The binder covered a largely helical surface of an antitoxin from Actinomycetota, together with an adjoining loop. This surface combined a hydrophobic patch of leucine, isoleucine and phenylalanine with several arginines and acidic residues. The starting design, an 87-residue minibinder, met it with its second and third helices.

Target: MNEKLDAISDQLRTISDDLADIAIEALREAIDDKEFSGKRPEVERRVTRARRAVDKAAGILNESPGPSSP

Starting design: SLEEEIEKLIKKIKRKLKELERMGPDSRNAQAIVRSFINDLEKELKEYKKQGDEKFAENILKLAKVYVANVEEIVDYVRRRRRRRRR

Folding the sequences together gives this model.
């Protein structure tokens, strides 16, 4: 059981890193775009929101039980 | 406090914007992008000051850390691009 949760947590961290890379690529493309609209690319906003959700899920899988103890 | 930490990160991003502004008009796209990050954080912080929800402040802090990292990458990218273009 813990082995499957650890595997999922590793997959989530990999996805988070990939999303961070996509956001940076979108920002670099906008920086170099001679037709730049003046607005931050929407894909960066979406990817950043998605990344935060992934990080939250990974955090939940790593939560310790509450402070209760027998 | 979380509010103070968020304000410190916003100030850090504003210092990076000043660095970009000193690079001149070649960095104008990057300047606009960094201003958008600052505006988003300032809006969220203003909403936190209305509500006072500590969980909301924690989420803003996490977002601010993401934005600082992205802004640092933007500044590094513009500097590397400027070095390649100077001949």
């Amino acid at each position: 059981m813990n082995e499957k949760l650890d595997a999922i947590s590793d997959q989530l961290r990999t996805i988070s890193d990939d999303l961070a890379d996509i956001a940076i690529e979108a920002l670099r493309e906008a920086i170099d775009d001679k037709e730049f609209s003046g607005k931050r690319p929407e894909v960066e906003r979406r990817v950043t929101r998605a990344r935060r959700a992934v990080d939250k899920a990974a955090g939940i899988l790593n939560e310790s039980p509450g402070p209760s103890s027998p | 406090s979380l509010e103070e930490e968020i304000e410190k990160l916003i100030k850090k991003i504003k210092r990076k914007l000043k660095e970009l502004e000193r690079m001149g008009p070649d960095s104008r796209n990057a300047q606009a992008i960094v201003r958008s990050f600052i505006n988003d954080l300032e809006k969220e912080l203003k909403e936190y000051k209305k509500q006072g929800d500590e969980k909301f402040a924690e989420n803003i802090l996490k977002l601010a850390k993401v934005y600082v990292a992205n802004v640092e990458e933007i500044v590094d990218y513009v500097r590397r691009r400027r070095r390649r273009r100077r001949r």

All structures and effects on binding were computed, and none was tested experimentally. Each trial modified the best design so far, and swaps were carried forward only where stated.

## Trial 1: Tyr77Asp

Compared with the starting design, the binder carrying Tyr77Asp showed a large loss of predicted affinity. On helix 3, the tyrosine had rested against the target's Arg28, Ile31 and Asp32 and hydrogen-bonded to Asp32. Aspartate only grazed Arg28 and Ile31, probably because it was too short and polar to replace the ring.

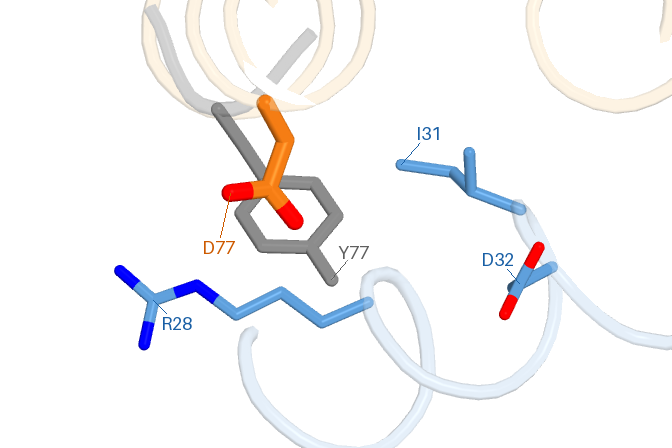
Tyr77Asp, with the old side chain in gray, the new one in orange, and target Arg28, Ile31 and Asp32 in blue. In every panel, a dashed line is a polar contact in that particular model; the discussion ignores those that don't recur across predictions.

## Trial 2: Val66Asn

Val66Asn was expected to make binding neither appreciably stronger nor weaker. This helix 3 valine had only brushed the target's Thr48 and Arg51, and asparagine lay just as loosely by Arg51 and Asp55, suggesting an exchange of marginal contacts.

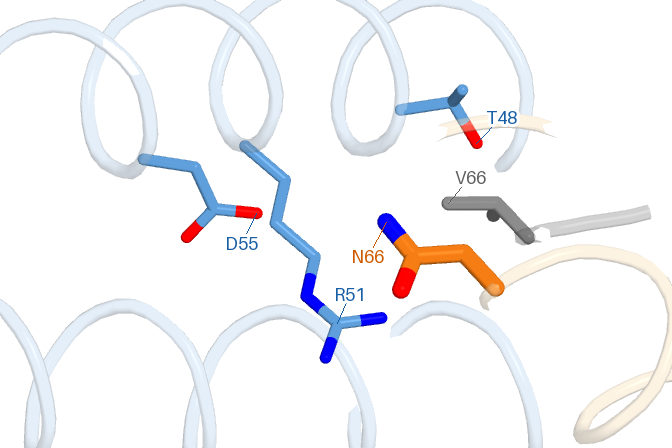
Val66Asn beside target Thr48, Arg51 and Asp55.

## Trial 3: Phe37Leu

Following Phe37Leu, predicted binding was reduced. From helix 2, phenylalanine had reached the target's Leu27, Arg40 and Glu44, whereas leucine retained only Arg40. Hydrophobicity alone apparently could not substitute for the reach of the ring.

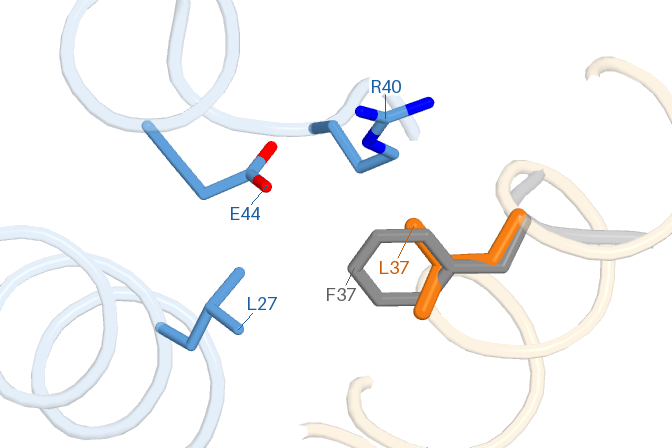
Phe37Leu with target Leu27, Arg40 and Glu44.

## Trial 4: Asn29Lys, Leu63Gly, Arg80Ile

In modelled binding, the variant with Asn29Lys, Leu63Gly and Arg80Ile was severely impaired. Asn29 on helix 2 had hydrogen-bonded to the target backbone at Ala30, Ile31 and Asp33, and of these bonds lysine kept only the last. On helix 3, glycine gave up leucine's packing against the target's Arg52, while isoleucine removed a positive charge near its Arg28. The lost contacts and glycine's tendency to destabilize helices may have outweighed that relief, but the effects were not separated.

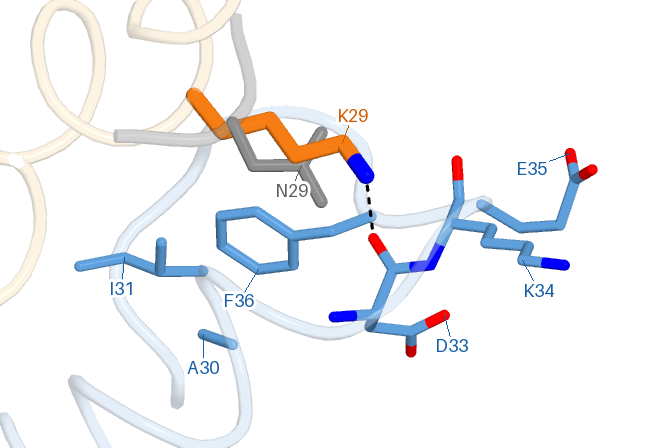
Asn29Lys alongside the target segment from Ala30 to Phe36.

## Trial 5: Tyr77Ala

Relative to the best design so far, the Tyr77Ala binder showed a loss of predicted affinity. Alanine scarcely reached the target's Arg28 and Ile31 and could not bond to Asp32. The binder's Ala30 and Ile74 also lost contact with target Ile31, suggesting that the ring supported the surrounding packing.

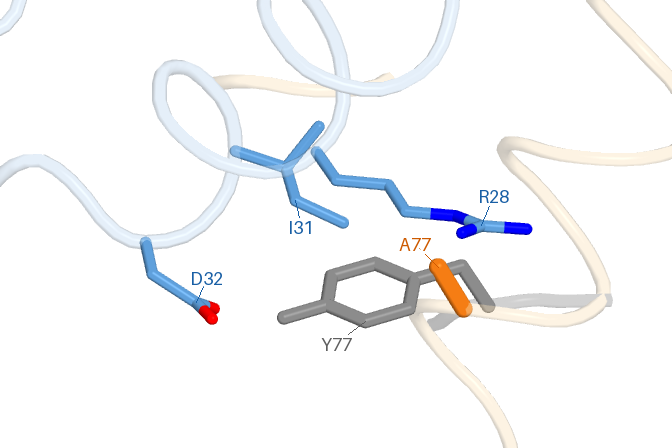
Tyr77Ala near target Arg28, Ile31 and Asp32.

## Trial 6: Ala30Leu, Ile33Ala, Arg80Leu

There was reason to expect that Ala30Leu, Ile33Ala and Arg80Leu together made binding much weaker. On helix 2, Ala30 had touched the target's Ile31, and Ile33 its Ala30, Phe36 and Arg40, while the binder's Arg80 had sat near target Arg28. The variant could not be placed reliably on the target, so crowding at position 30 or a cavity at 33 remained conjecture.

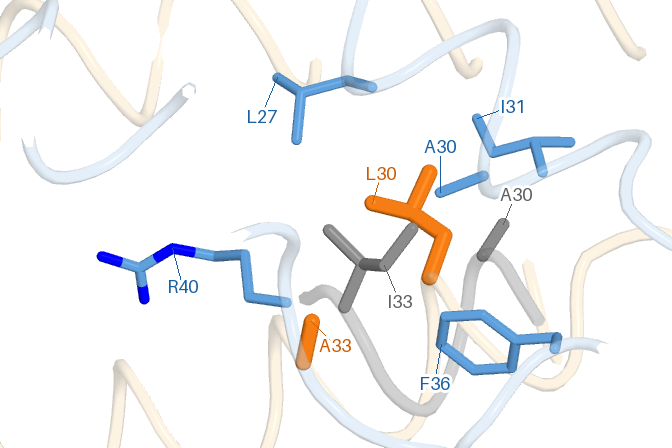
Ile33Ala and Ala30Leu, superimposed on the earlier design's pose, with target Leu27, Ala30, Ile31, Phe36 and Arg40.

## Trial 7: Asn29Ser, Glu73Ala, Ile74Val

After Asn29Ser, Glu73Ala and Ile74Val, computed binding was reduced. Serine still lay against the target's Ile31 and Phe36 but made none of asparagine's bonds to the backbone. On helix 3, alanine forfeited the salt bridge to target Arg28, while valine preserved contact with Leu27 and Ile31. The missing polar interactions offered the likeliest explanation, although no swap was isolated.

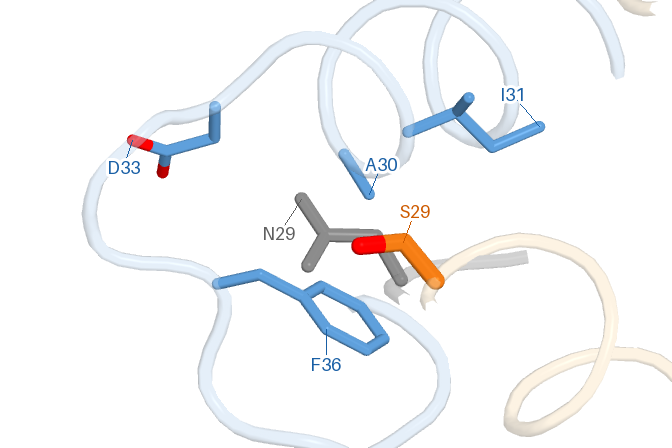
Asn29Ser with target Ala30, Ile31, Asp33 and Phe36.

## Trial 8: Ala30Asp, Leu63Trp, Glu73Arg

The variant combining Ala30Asp, Leu63Trp and Glu73Arg was greatly impaired in predicted binding. Aspartate formed a salt bridge with target Arg28, tryptophan added contact with target Thr48, and arginine paired with target Asp21 in place of glutamate's bridge to Arg28. However, the binder's Asn29 lost its bonds to the target backbone at Ala30 and Asp33, and binder Arg81 now lay near the similarly charged Arg28. The new pairings may have come at the expense of better ones.

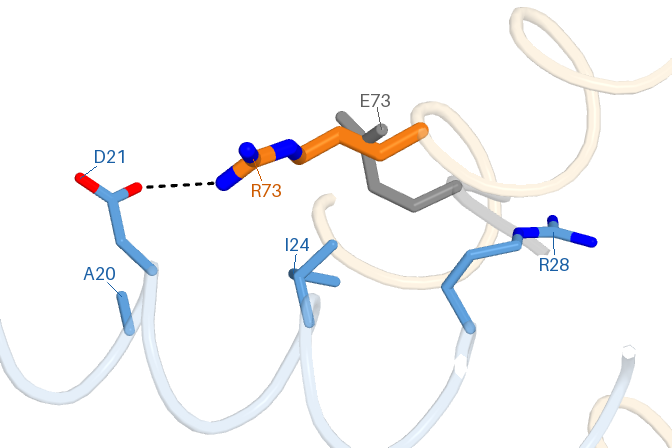
Glu73Arg among target Ala20, Asp21, Ile24 and Arg28.

## Trial 9: Ala32Met

Against the best design so far, the Ala32Met binder showed essentially no change in predicted affinity. Methionine kept this helix 2 position's contact with the target's Phe36 and extended to Gly38, but the extra loop contact seemed to add little.

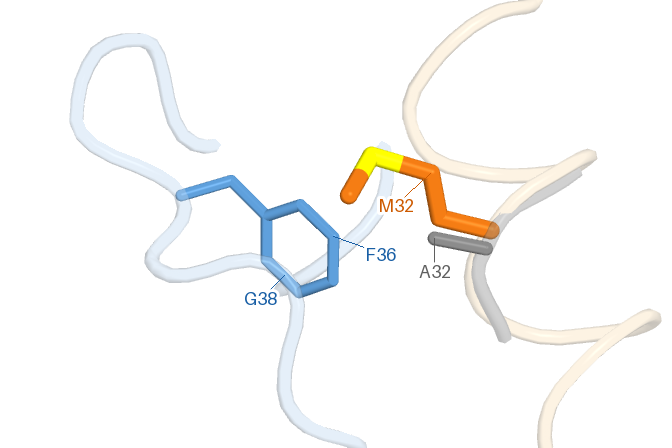
Ala32Met beside target Phe36 and Gly38.

## Trial 10: Tyr77Arg

Tyr77Arg was expected to make binding much weaker. Arginine formed a salt bridge with the target's Asp32, but lost tyrosine's contact with Ile31 and brought positive charge close to Arg28. As with aspartate and alanine, the result suggested that this mixed site preferred a large, neutral ring.

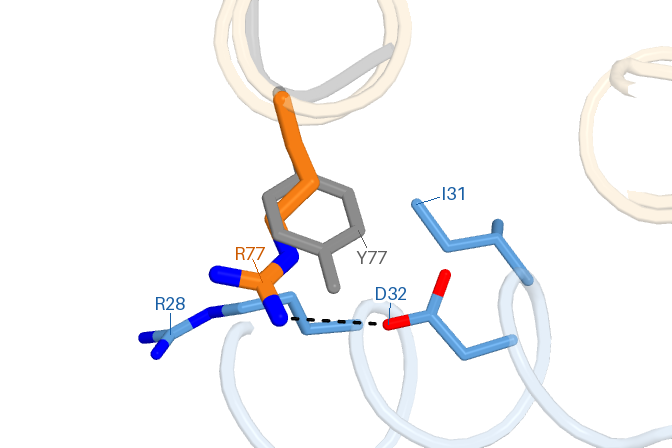
Tyr77Arg with target Arg28, Ile31 and Asp32.

## Trial 11: Ala30Gln, Ala32Met, Asn70Trp

Following Ala30Gln, Ala32Met and Asn70Trp, modelled binding was reduced. The binder adopted a different pose, in which positions 30 and 32 no longer held the target's Ile31 and Phe36. On helix 3, Asn70 had touched target Ile24 and Leu27, whereas tryptophan spread across Leu27, Ala30, Ile31 and much of the stretch from Phe36 to Pro41. Its bulk may have been incompatible with the original fit, although it was not tested alone.

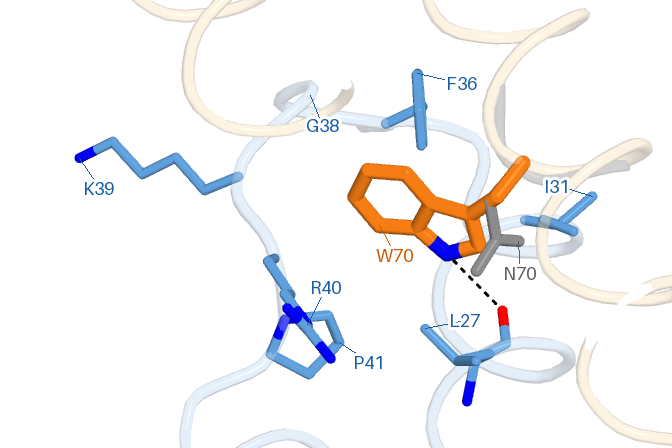
Asn70Trp, with the old binder superimposed on the new pose, near target Leu27, Ile31, Phe36 and Arg40.

## Trial 12: Val66Arg

In terms of predicted binding, the Val66Arg variant was impaired. Unlike the loosely placed valine, arginine formed a salt bridge with the target's Asp55. It also lay against target Arg51, where repulsion may have outweighed the gain.

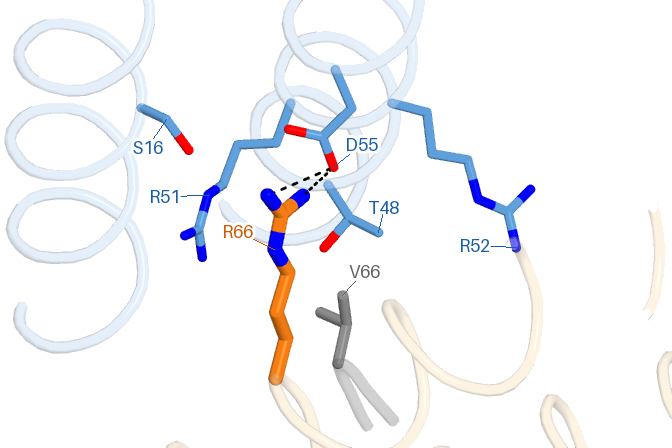
Val66Arg near target Thr48, Arg51, Arg52 and Asp55.

## Trial 13: Leu63Ile, Tyr77Asp, Arg85Glu

Compared with the best design so far, the binder carrying Leu63Ile, Tyr77Asp and Arg85Glu showed a large loss of computed affinity. Isoleucine maintained contact with the target's Arg52, and position 85, late in helix 3, lost only a glancing contact with target Asp32. Aspartate again surrendered tyrosine's interactions, which probably sufficed, given its effect alone in trial 1.

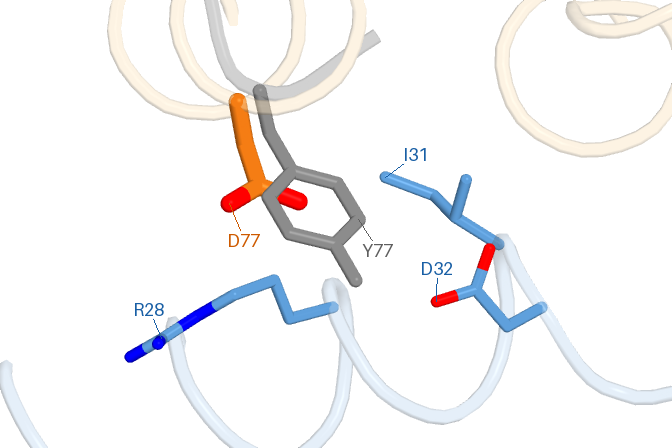
Tyr77Asp in this combination, with target Arg28, Ile31 and Asp32.

## Trial 14: Asn29Asp

There was reason to expect that Asn29Asp weakened binding. Aspartate stayed against the target's Phe36 but lost the packing with Ile31 and all of asparagine's bonds to the backbone. An amide can donate hydrogen bonds to backbone carbonyls and a similarly sized carboxylate cannot, which probably explained the difference.

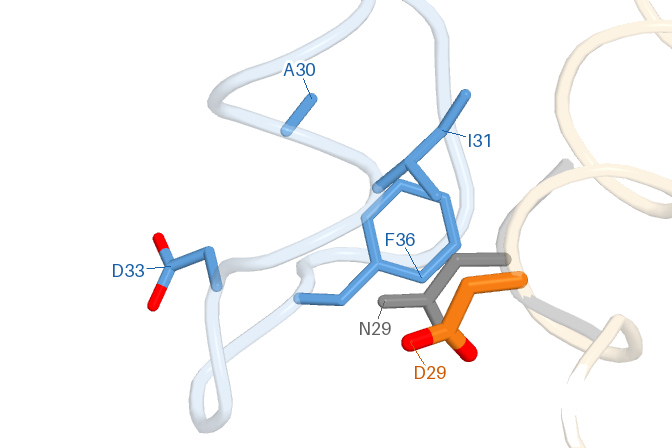
Asn29Asp beside target Ala30, Ile31, Asp33 and Phe36.

## Trial 15: Asp40Gln, Val66Asn, Asn70Leu

Following Asp40Gln, Val66Asn and Asn70Leu, predicted binding was enhanced, and all three swaps were carried forward. On helix 2, glutamine replaced salt bridges to the target's Arg40 and Arg45 with a hydrogen bond to Arg40. Asn66 now settled against target Arg51 and bonded to Asp55, while leucine offered target Ile24 and Leu27 a nonpolar partner in place of an amide. The binder's Glu44 also gained a salt bridge to target Arg52. Val66Asn alone had been neutral, so the gain presumably required one or both of the other swaps.

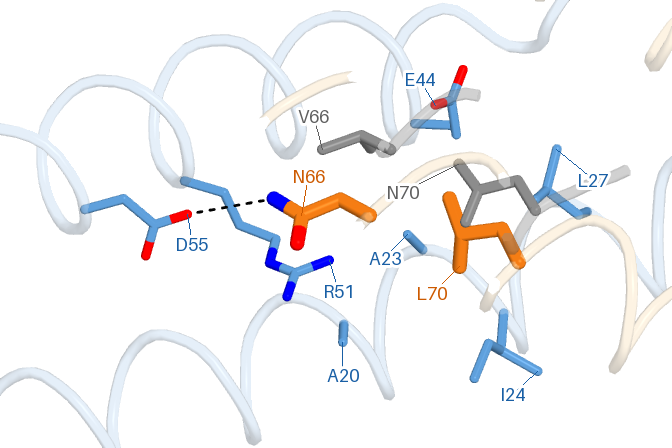
Asn70Leu and Val66Asn with target Ile24, Leu27, Arg51 and Asp55.

## Trial 16: Asn59Ser

In modelled binding, the Asn59Ser variant improved on the trial 15 design, and the swap was retained. Both residues hydrogen-bonded from helix 3 to the target's Arg52, so the contacts did not explain the gain.

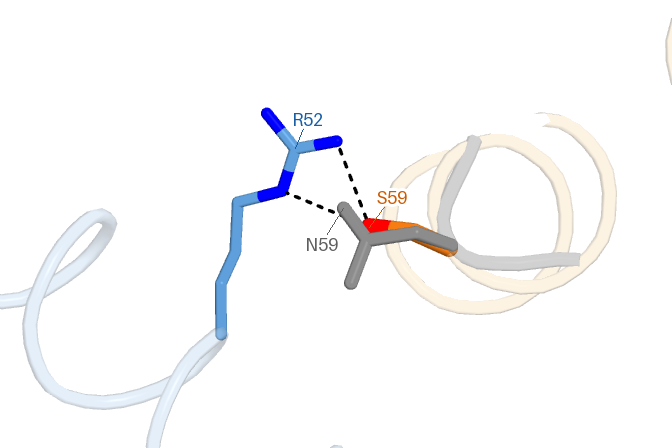
Asn59Ser next to target Arg52.

## Trial 17: Glu44Asp

Relative to the best design so far, the Glu44Asp binder showed a large loss of predicted affinity. Glutamate on helix 2 had formed a salt bridge with the target's Arg52, and aspartate, one methylene shorter, apparently could not span the gap. The binder's Gln40 also lost its bond to target Arg40, and its Lys62 and Tyr67 lost contact with target Asp55 and Thr48, respectively.

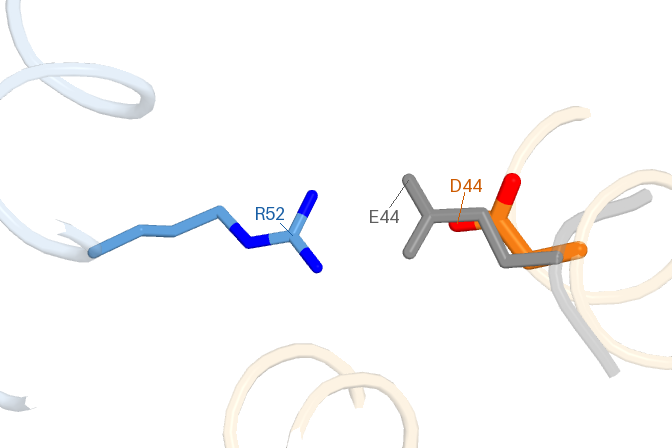
Glu44Asp with target Arg52.

## The resulting design

The best design overall came from trial 16. It carried Asp40Gln, Asn59Ser, Val66Asn and Asn70Leu and was predicted to bind better than the starting design.

Final design: SLEEEIEKLIKKIKRKLKELERMGPDSRNAQAIVRSFINQLEKELKEYKKQGDEKFAESILKLAKNYVALVEEIVDYVRRRRRRRRR

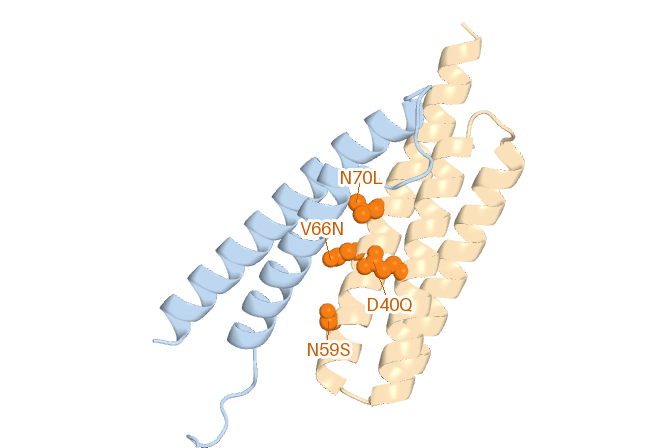
The final complex, with the target in pale blue, the binder in pale orange, and side chains that differ from the start as orange spheres.

Around the target's hydrophobic patch, the predictions favored a binder with asparagine at 29 to bond to the target backbone, phenylalanine at 37 to reach Leu27, and tyrosine at 77 to cover Arg28, Ile31 and Asp32. Near the target's Arg52, they favored the full length of glutamate at 44 and serine at 59. Neutral amides at 40 and 66 and leucine at 70 were favored as a set. Support for keeping the binder's Ala30, Ile33, Leu63 and Glu73 came only from combined swaps, while position 32 tolerated methionine.

The predictions disfavored shortening the side chains at 37, 44 or 77, replacing the amide at 29 with an acid, and placing arginine at 66 or 77 beside the target's own arginines, even where it formed a new salt bridge.